# An antibody Fv against D-aminoacyl-tRNA deacylase

The target is D-aminoacyl-tRNA deacylase, an enzyme that removes D-amino acids from mischarged tRNAs.

Target sequence: MIALIQRALSASVVVEGNIVGEIGPGLLVLLGVEQGDTEQKAQRLCERVLGYRIFSDENDKMNLNVQQAGGSVLVVSQFTLVADTQKGMRPSFSRGAIPQEADRLYQYFVAQCRERGVKTETGLFAADMKVSLVNDGPVTFWLQV

Starting design: VH: QVQLQESGPGLVKPSETLSLTCTVSGFPVSGVNWHWVRQAPGKGLEWLGVINYEEVTHYNTPFTSRLTISVDTSKNQFSLKLSSVTAADTAVYYCAREEEPDLPHWGQGTLVTVSS VL: EIVLTQSPDFQSVTPKEKVTITCRASQSVDKFLHWYQQKPDQSPKLLIKHAKTLESGIPSRFSGSGSGTDFTLTINSLEAEDAATYYCQQGYAYPATFGQGTKLEIK

The two are predicted to dock like this:
Amino acid sequence: MIALIQRALSASVVVEGNIVGEIGPGLLVLLGVEQGDTEQKAQRLCERVLGYRIFSDENDKMNLNVQQAGGSVLVVSQFTLVADTQKGMRPSFSRGAIPQEADRLYQYFVAQCRERGVKTETGLFAADMKVSLVNDGPVTFWLQV
Amino acid sequence: QVQLQESGPGLVKPSETLSLTCTVSGFPVSGVNWHWVRQAPGKGLEWLGVINYEEVTHYNTPFTSRLTISVDTSKNQFSLKLSSVTAADTAVYYCAREEEPDLPHWGQGTLVTVSS
Amino acid sequence: EIVLTQSPDFQSVTPKEKVTITCRASQSVDKFLHWYQQKPDQSPKLLIKHAKTLESGIPSRFSGSGSGTDFTLTINSLEAEDAATYYCQQGYAYPATFGQGTKLEIK
Repeated sequence: MIALIQRALSASVVVEGNIVGEIGPGLLVLLGVEQGDTEQKAQRLCERVLGYRIFSDENDKMNLNVQQAGGSVLVVSQFTLVADTQKGMRPSFSRGAIPQEADRLYQYFVAQCRERGVKTETGLFAADMKVSLVNDGPVTFWLQV
Repeated sequence: QVQLQESGPGLVKPSETLSLTCTVSGFPVSGVNWHWVRQAPGKGLEWLGVINYEEVTHYNTPFTSRLTISVDTSKNQFSLKLSSVTAADTAVYYCAREEEPDLPHWGQGTLVTVSS
Repeated sequence: EIVLTQSPDFQSVTPKEKVTITCRASQSVDKFLHWYQQKPDQSPKLLIKHAKTLESGIPSRFSGSGSGTDFTLTINSLEAEDAATYYCQQGYAYPATFGQGTKLEIK
């Protein structure tokens, strides 16, 4: 399971002209669900995402996680994160979970974020989403379990 | 260009094992999800199963006890074995390549007749 | 298992008319519904993927619509070469089921 996380001043998701999820300061989380992923992997990835120390403390050092910084998370399903891009100019998506399982584990990951007390907004699974953000930094990390 | 070609015996006796091979040309068999689909004469398409890029299989429920799908990377082939066949297993058998998870590439099909 | 029910099973149609074929899923398949054309003694040919996306090389008279449980394949201005059997197929969940088919014939 893959999370590409970006530190954001703001982020939003628009579907068919309507905002379906929006945050201020926090993390944009692009989530890719792979074949063979489990709830245990989703829990572990949630722990890593929410615990990752990428927010500045009082001394301008990245020592705070999103909860310590009082931030929100916007979790967006991102199927293309599972792409194999090592050969040619055409990505392969065979590593992605079948859509039913990808949706189930995406919803489970979101639920895990909320159970940990983080304000959590979402996109819409499999929709044509327009994702906007102001990356604060920039700061971007690729996490996988 | 990806090309798929089914091969195997056109006639199989009842209670024996139906064995087919799909030869893949123009693309490696490894790292891709491969499907088998069949069509009984005058009937619709019936999905049999898939083998994924890690060689994990998923079979349609009626076939779980009789069906085996496998990959041979050295020959760039994948194959189907269906045990304990009856006349009901008479069909055209197709191999197909998955993309998203649609099936844009199909073999030409091979007719297998189950008859005494 | 997700059951796909097509309607009609059979239709005899006049060239240049509009043809509509429906596919209903027993539960949501989101956008993961695909349409295939099969002519006699030929392999199925992918027409439309993800409910609405026309496959490369397919004539623009073919279009798809729907999401969730209700889907439609439309042929605007039918041509004689469109006489075939049409299948919907869901890629949302295993087993990857097909509809029973819709046979189109030209009057």

The site consists mostly of loops. It includes the stretch from S92 to I98, the helical residues P99, Q100 and D103 that follow, and outlying residues such as Q35, D84 and A126. Binder residues are always marked VH or VL, while unmarked residues belong to the target. Numbering runs sequentially along each chain.

Nothing here is measured: all structures and effects on binding are computed. Each round alters the working design, the best variant up to that point.

1. Modeling suggests that, with VH P101F, the binder gains affinity for the target. The proline in CDR-H3 meets only P99, whereas phenylalanine lies along A97, I98 and P99. Wider coverage of this nonpolar stretch probably accounts for the gain, which comes even though VL D30 now sits near the like-charged D103. The change enters the working design.

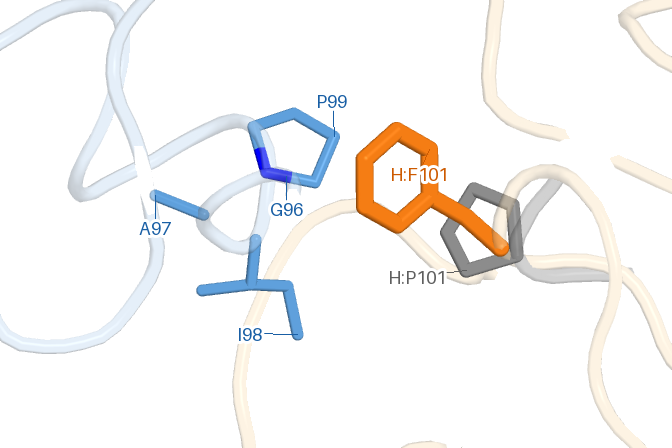
VH P101F is shown with G96, A97, I98 and P99, with the old side chain gray, the new one orange and target residues blue. Dashes in these pictures mark polar contacts in a single prediction; some don't hold up in repeat predictions, and the text doesn't count them.

2. The binder is next modified through VH F101I, and its predicted affinity falls. Isoleucine keeps the contact with P99 but gives up A97 and I98. Nonpolar character alone seems insufficient here without the reach and flat face of the ring. Phenylalanine stays.

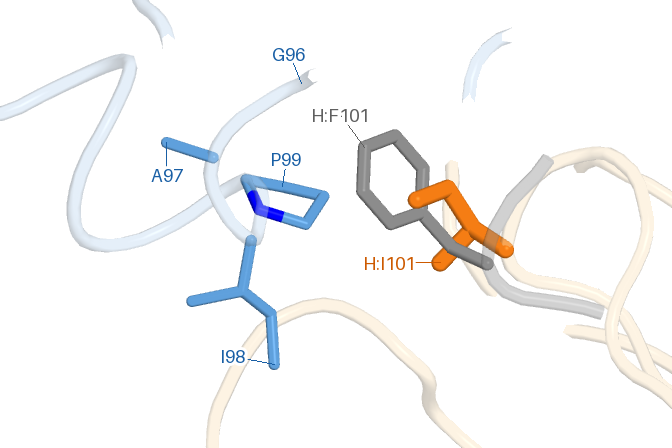
VH F101I is shown with target residues G96, A97, I98 and P99.

3. Carrying VH Y53K, the binder is predicted to bind far worse than the working design. The tyrosine in CDR-H2 rests against Q35, S94 and R95. The lysine variant cannot be placed reliably on the target, so its contacts are unknown. A slender, flexible chain may be a poor substitute for a broad, planar group, and tyrosine is kept.

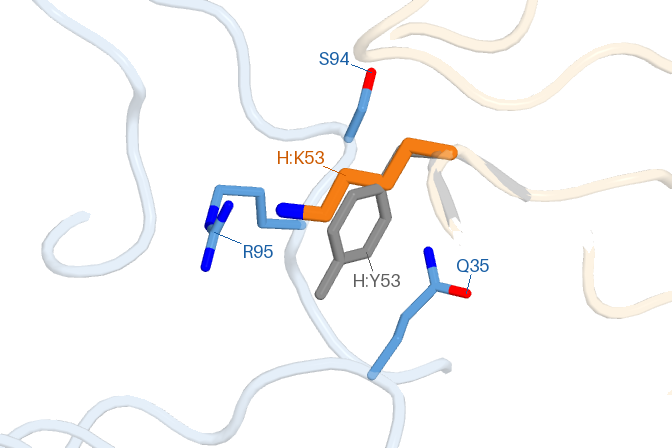
VH Y53K is laid onto the earlier design's pose beside Q35, S94 and R95.

4. If you make VL Y92I, predicted binding goes down sharply. This CDR-L3 tyrosine lies against P99 and Q100, and its backbone forms a hydrogen bond with the backbone of Q100. No dependable bound arrangement emerges for the variant. Plausibly, the shorter, beta-branched isoleucine both removes the ring's packing and disturbs the backbone pairing. The change is dropped.

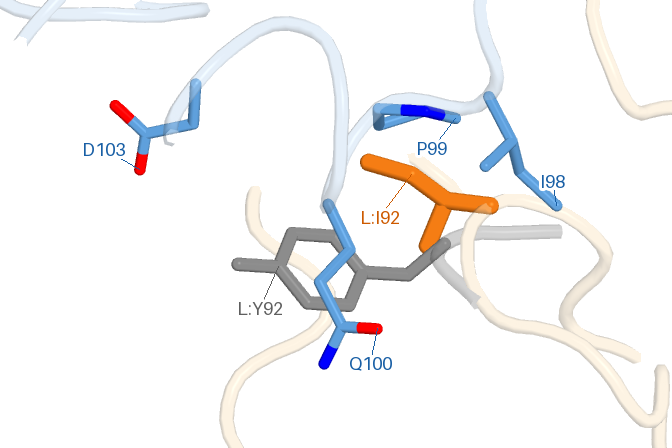
VL Y92I is laid onto the earlier design's pose beside I98, P99, Q100 and D103.

5. If VH G31E is introduced, binding is expected to improve. Glycine at this CDR-H1 position only grazes S92 and S94, while glutamate makes a hydrogen bond to S94 through its own backbone. Packing against S94 also passes from VH N33 to VH V32. The benefit may therefore owe more to how the loop sits than to the added charge. The working design takes the glutamate.

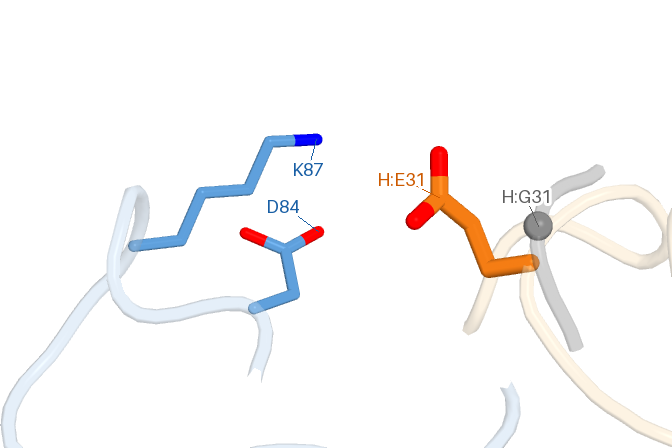
VH G31E is shown with target residues D84 and K87.

6. Once VH V32L and VL G91I are introduced, the modeled interaction persists at about the same strength. In CDR-H1, leucine exchanges valine's packing against S94 for glancing contact with S92 and S94. In CDR-L3, isoleucine settles against I98, where glycine had only skimmed I98 and P99. The effects may cancel, or both may be negligible. Neither change is kept.

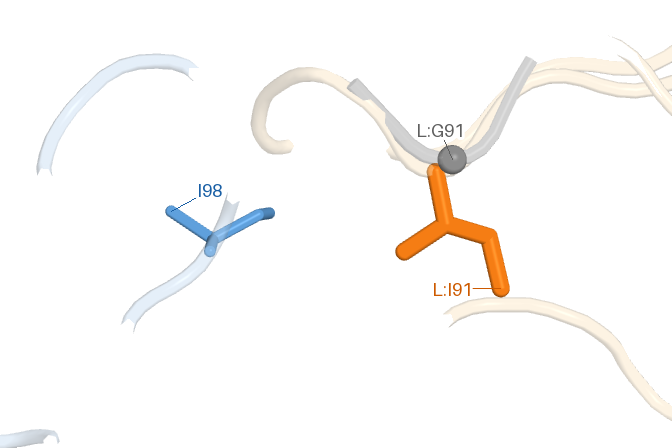
VL G91I is shown with target residue I98.

7. Modeling suggests that, with VL G91S, the binder retains its affinity. Like glycine, serine scarcely reaches I98 and P99, and its hydroxyl finds no partner on the target. A small side chain appears to fit without contributing, so the working design keeps glycine.

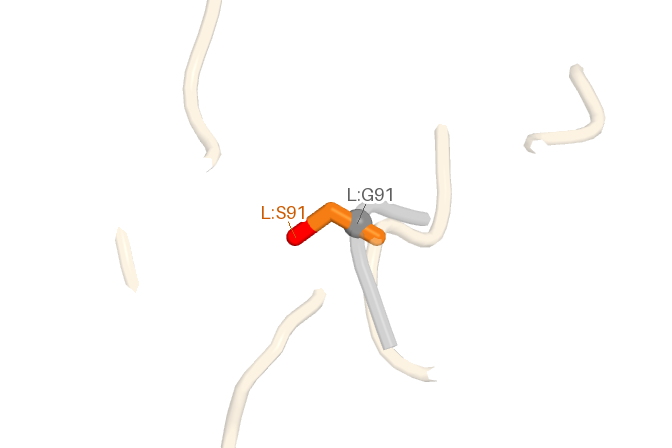
VL G91S is shown, with no target residue close enough to be drawn.

8. Through VL G91F and VL Y94I together, the binder's predicted affinity falls. The new phenylalanine reaches I98, the isoleucine maintains the tyrosine's contact with that residue, and VL K31 gains packing against A126. These contacts do not explain the decline. Crowding within CDR-L3 or loss of the tyrosine ring could be responsible, but the changes are not tested separately. Both are discarded.

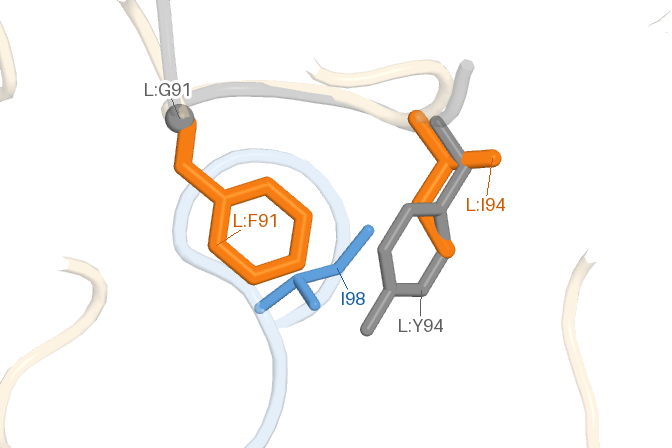
VL G91F and VL Y94I are shown with target residue I98.

9. Carrying VH E54N and VL A96W, the binder is predicted to bind better than the working design. Neither original residue has a lasting contact with the target. The asparagine in CDR-H2 now brushes Q35, and the tryptophan in CDR-L3 presses against I98, although VH E31 loses its backbone hydrogen bond to S94. Covering a nonpolar side chain with an indole is a reasonable explanation, but removing the glutamate's charge may also help. Both changes are carried forward.

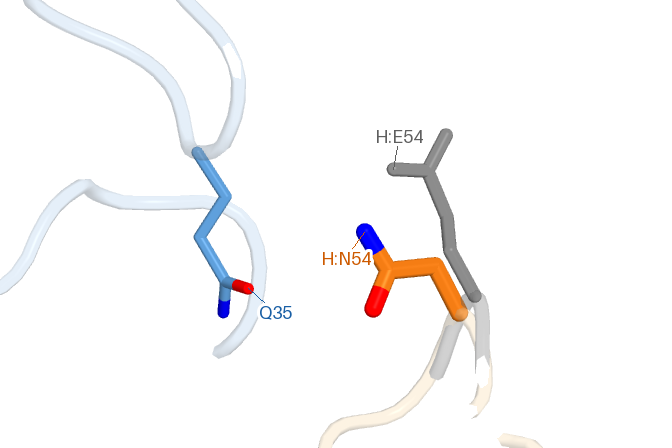
VH E54N is shown with target residue Q35.

10. If you make VL Y92F, predicted binding stays put. Phenylalanine preserves both the packing against P99 and Q100 and the backbone hydrogen bond with Q100. Set beside the isoleucine of round 4, this suggests that the ring matters and its hydroxyl is dispensable. Tyrosine remains in the working design.

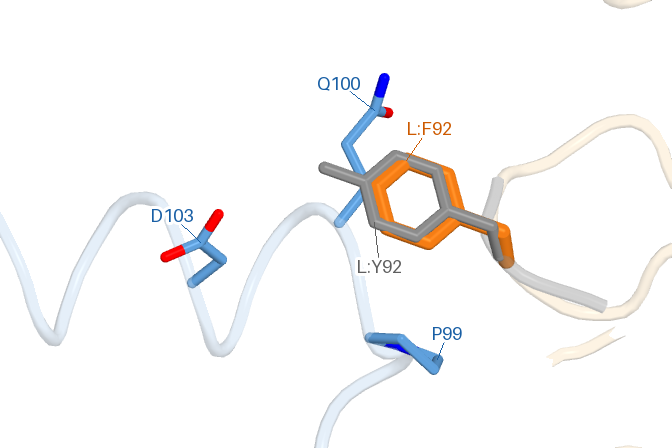
VL Y92F is shown with target residues P99, Q100 and D103.

11. If VH Y53R is introduced, binding is expected to stay about the same. Arginine still lies against R95, forms a salt bridge with D84 and hydrogen bonds to S94, while VH E31 regains its backbone bond to S94. On the other hand, a positive charge now sits beside R95, the tyrosine's contact with Q35 is gone, and VH N52 loses its hydrogen bond to Q35. Gains and losses seem to balance. The flat guanidinium group may stand in for a ring in a way that lysine, with the same charge, cannot. Tyrosine is retained.

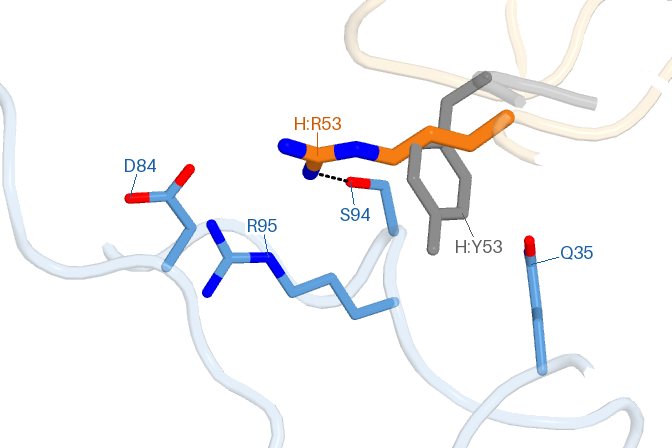
VH Y53R is shown with target residues Q35, D84, S94 and R95.

12. Once VH V32G is introduced, the modeled interaction strengthens. Glycine keeps only a trace of valine's contact with S94, but its neighbors engage that residue: VH E31 recovers its backbone hydrogen bond and VH N33 its packing. Leucine also loosens this contact in round 6, without those gains, so the advantage probably lies in the room or backbone freedom that glycine gives CDR-H1. The change joins the working design.

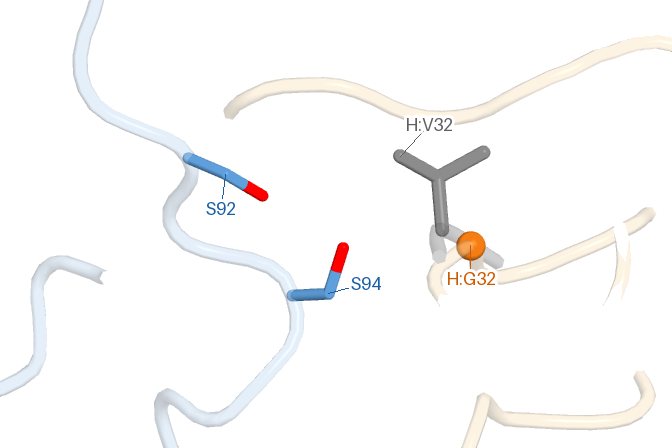
VH V32G is shown with target residues S92 and S94.

13. Modeling suggests that, with VH N33L, the binder loses much of its affinity. This CDR-H1 asparagine both rests against S94 and forms a hydrogen bond to its backbone. Leucine is similar in size and keeps the packing, but its side chain cannot make the bond. Leaving a polar backbone group covered and unpartnered is the likely cost. Asparagine stays.

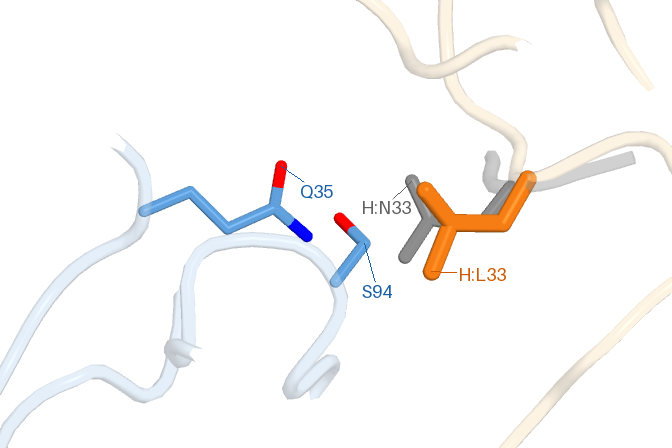
VH N33L is shown with target residues Q35 and S94.

14. The binder is modified through VL Q27L, and its predicted affinity holds steady. The glutamine in CDR-L1 makes only marginal contact with Q100, and leucine has no persistent partner, as befits a peripheral position. VL W96 also loses its packing against I98 at no evident cost, a reason not to credit round 9 to that contact alone. The change is not adopted.

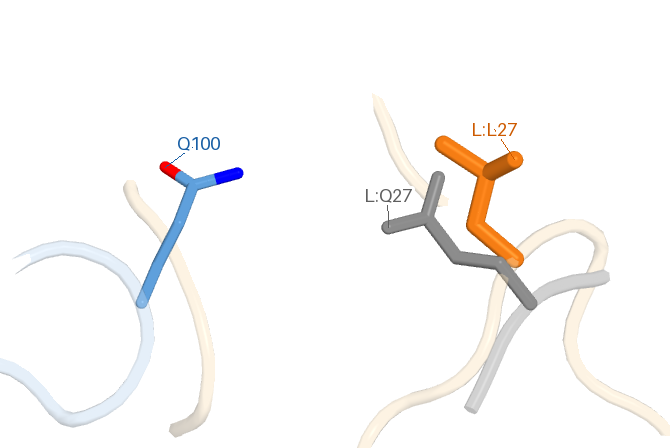
VL Q27L is shown with target residue Q100.

15. Carrying VL D30G and VL Y94T, the binder is predicted to bind far worse than the working design. Glycine in CDR-L1 removes a negative charge near D103, but also most of the aspartate's contact with A126. In CDR-L3, threonine hardly reaches I98, which the tyrosine had covered, and VL W96 loses its packing there too. The lost contact apparently outweighs any electrostatic relief, though the cost cannot be assigned to either change. Both are rejected.

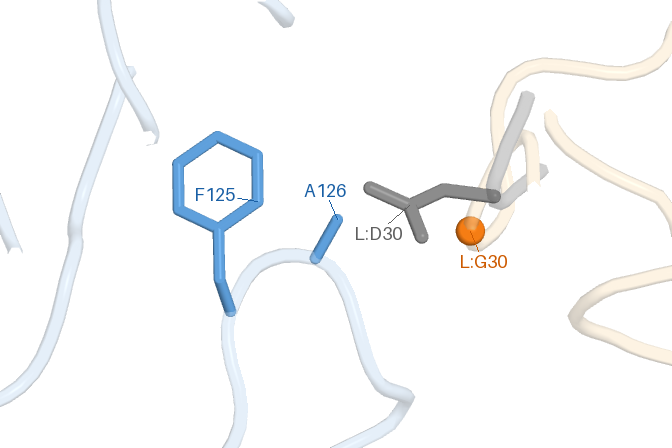
VL D30G is shown with target residues F125 and A126.

The best design overall is that of round 12, which carries VH G31E, VH V32G, VH E54N, VH P101F and VL A96W. It is predicted to bind far better than the starting design, and its interface is modeled with confidence.

Final design: VH: QVQLQESGPGLVKPSETLSLTCTVSGFPVSEGNWHWVRQAPGKGLEWLGVINYNEVTHYNTPFTSRLTISVDTSKNQFSLKLSSVTAADTAVYYCAREEEFDLPHWGQGTLVTVSS VL: EIVLTQSPDFQSVTPKEKVTITCRASQSVDKFLHWYQQKPDQSPKLLIKHAKTLESGIPSRFSGSGSGTDFTLTINSLEAEDAATYYCQQGYAYPWTFGQGTKLEIK

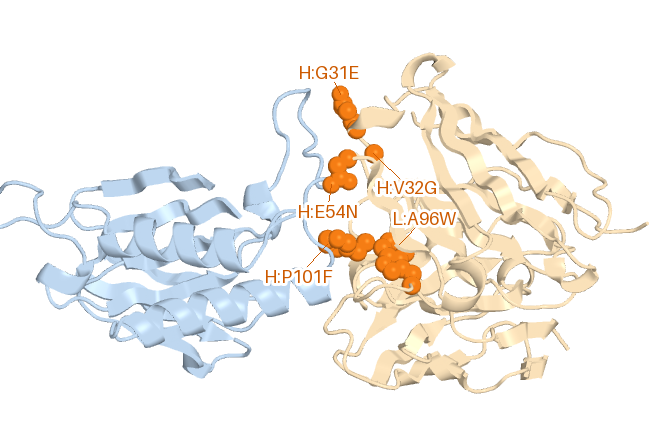
The whole final complex is shown with the target pale blue, the binder pale orange and the side chains that differ from the start as orange spheres.

For this target, the predictions favor aromatic cover over the stretch from A97 to Q100. VH F101 spans A97, I98 and P99, and in the final complex also reaches F79. Tyrosine or phenylalanine at VL 92 lies against P99 and Q100 while pairing with the backbone of Q100. VL Y94 and VL W96 both meet I98, though their individual contributions are not isolated, and VL F32, never varied, bridges P99 and A126.

Around S94, the predictions favor hydrogen bonds involving the backbone, with glutamate at VH 31, glycine at VH 32 and asparagine at VH 33. VH 53 appears to need a planar group beside R95, which either tyrosine or arginine supplies. VL 27 tolerates leucine and VL 91 tolerates serine, without benefit.

The changes to avoid, on these predictions, are isoleucine in place of the rings at VH 101 or VL 92, lysine at VH 53 and leucine at VH 33. Both pairs of changes that shrink VL Y94 are also disfavored.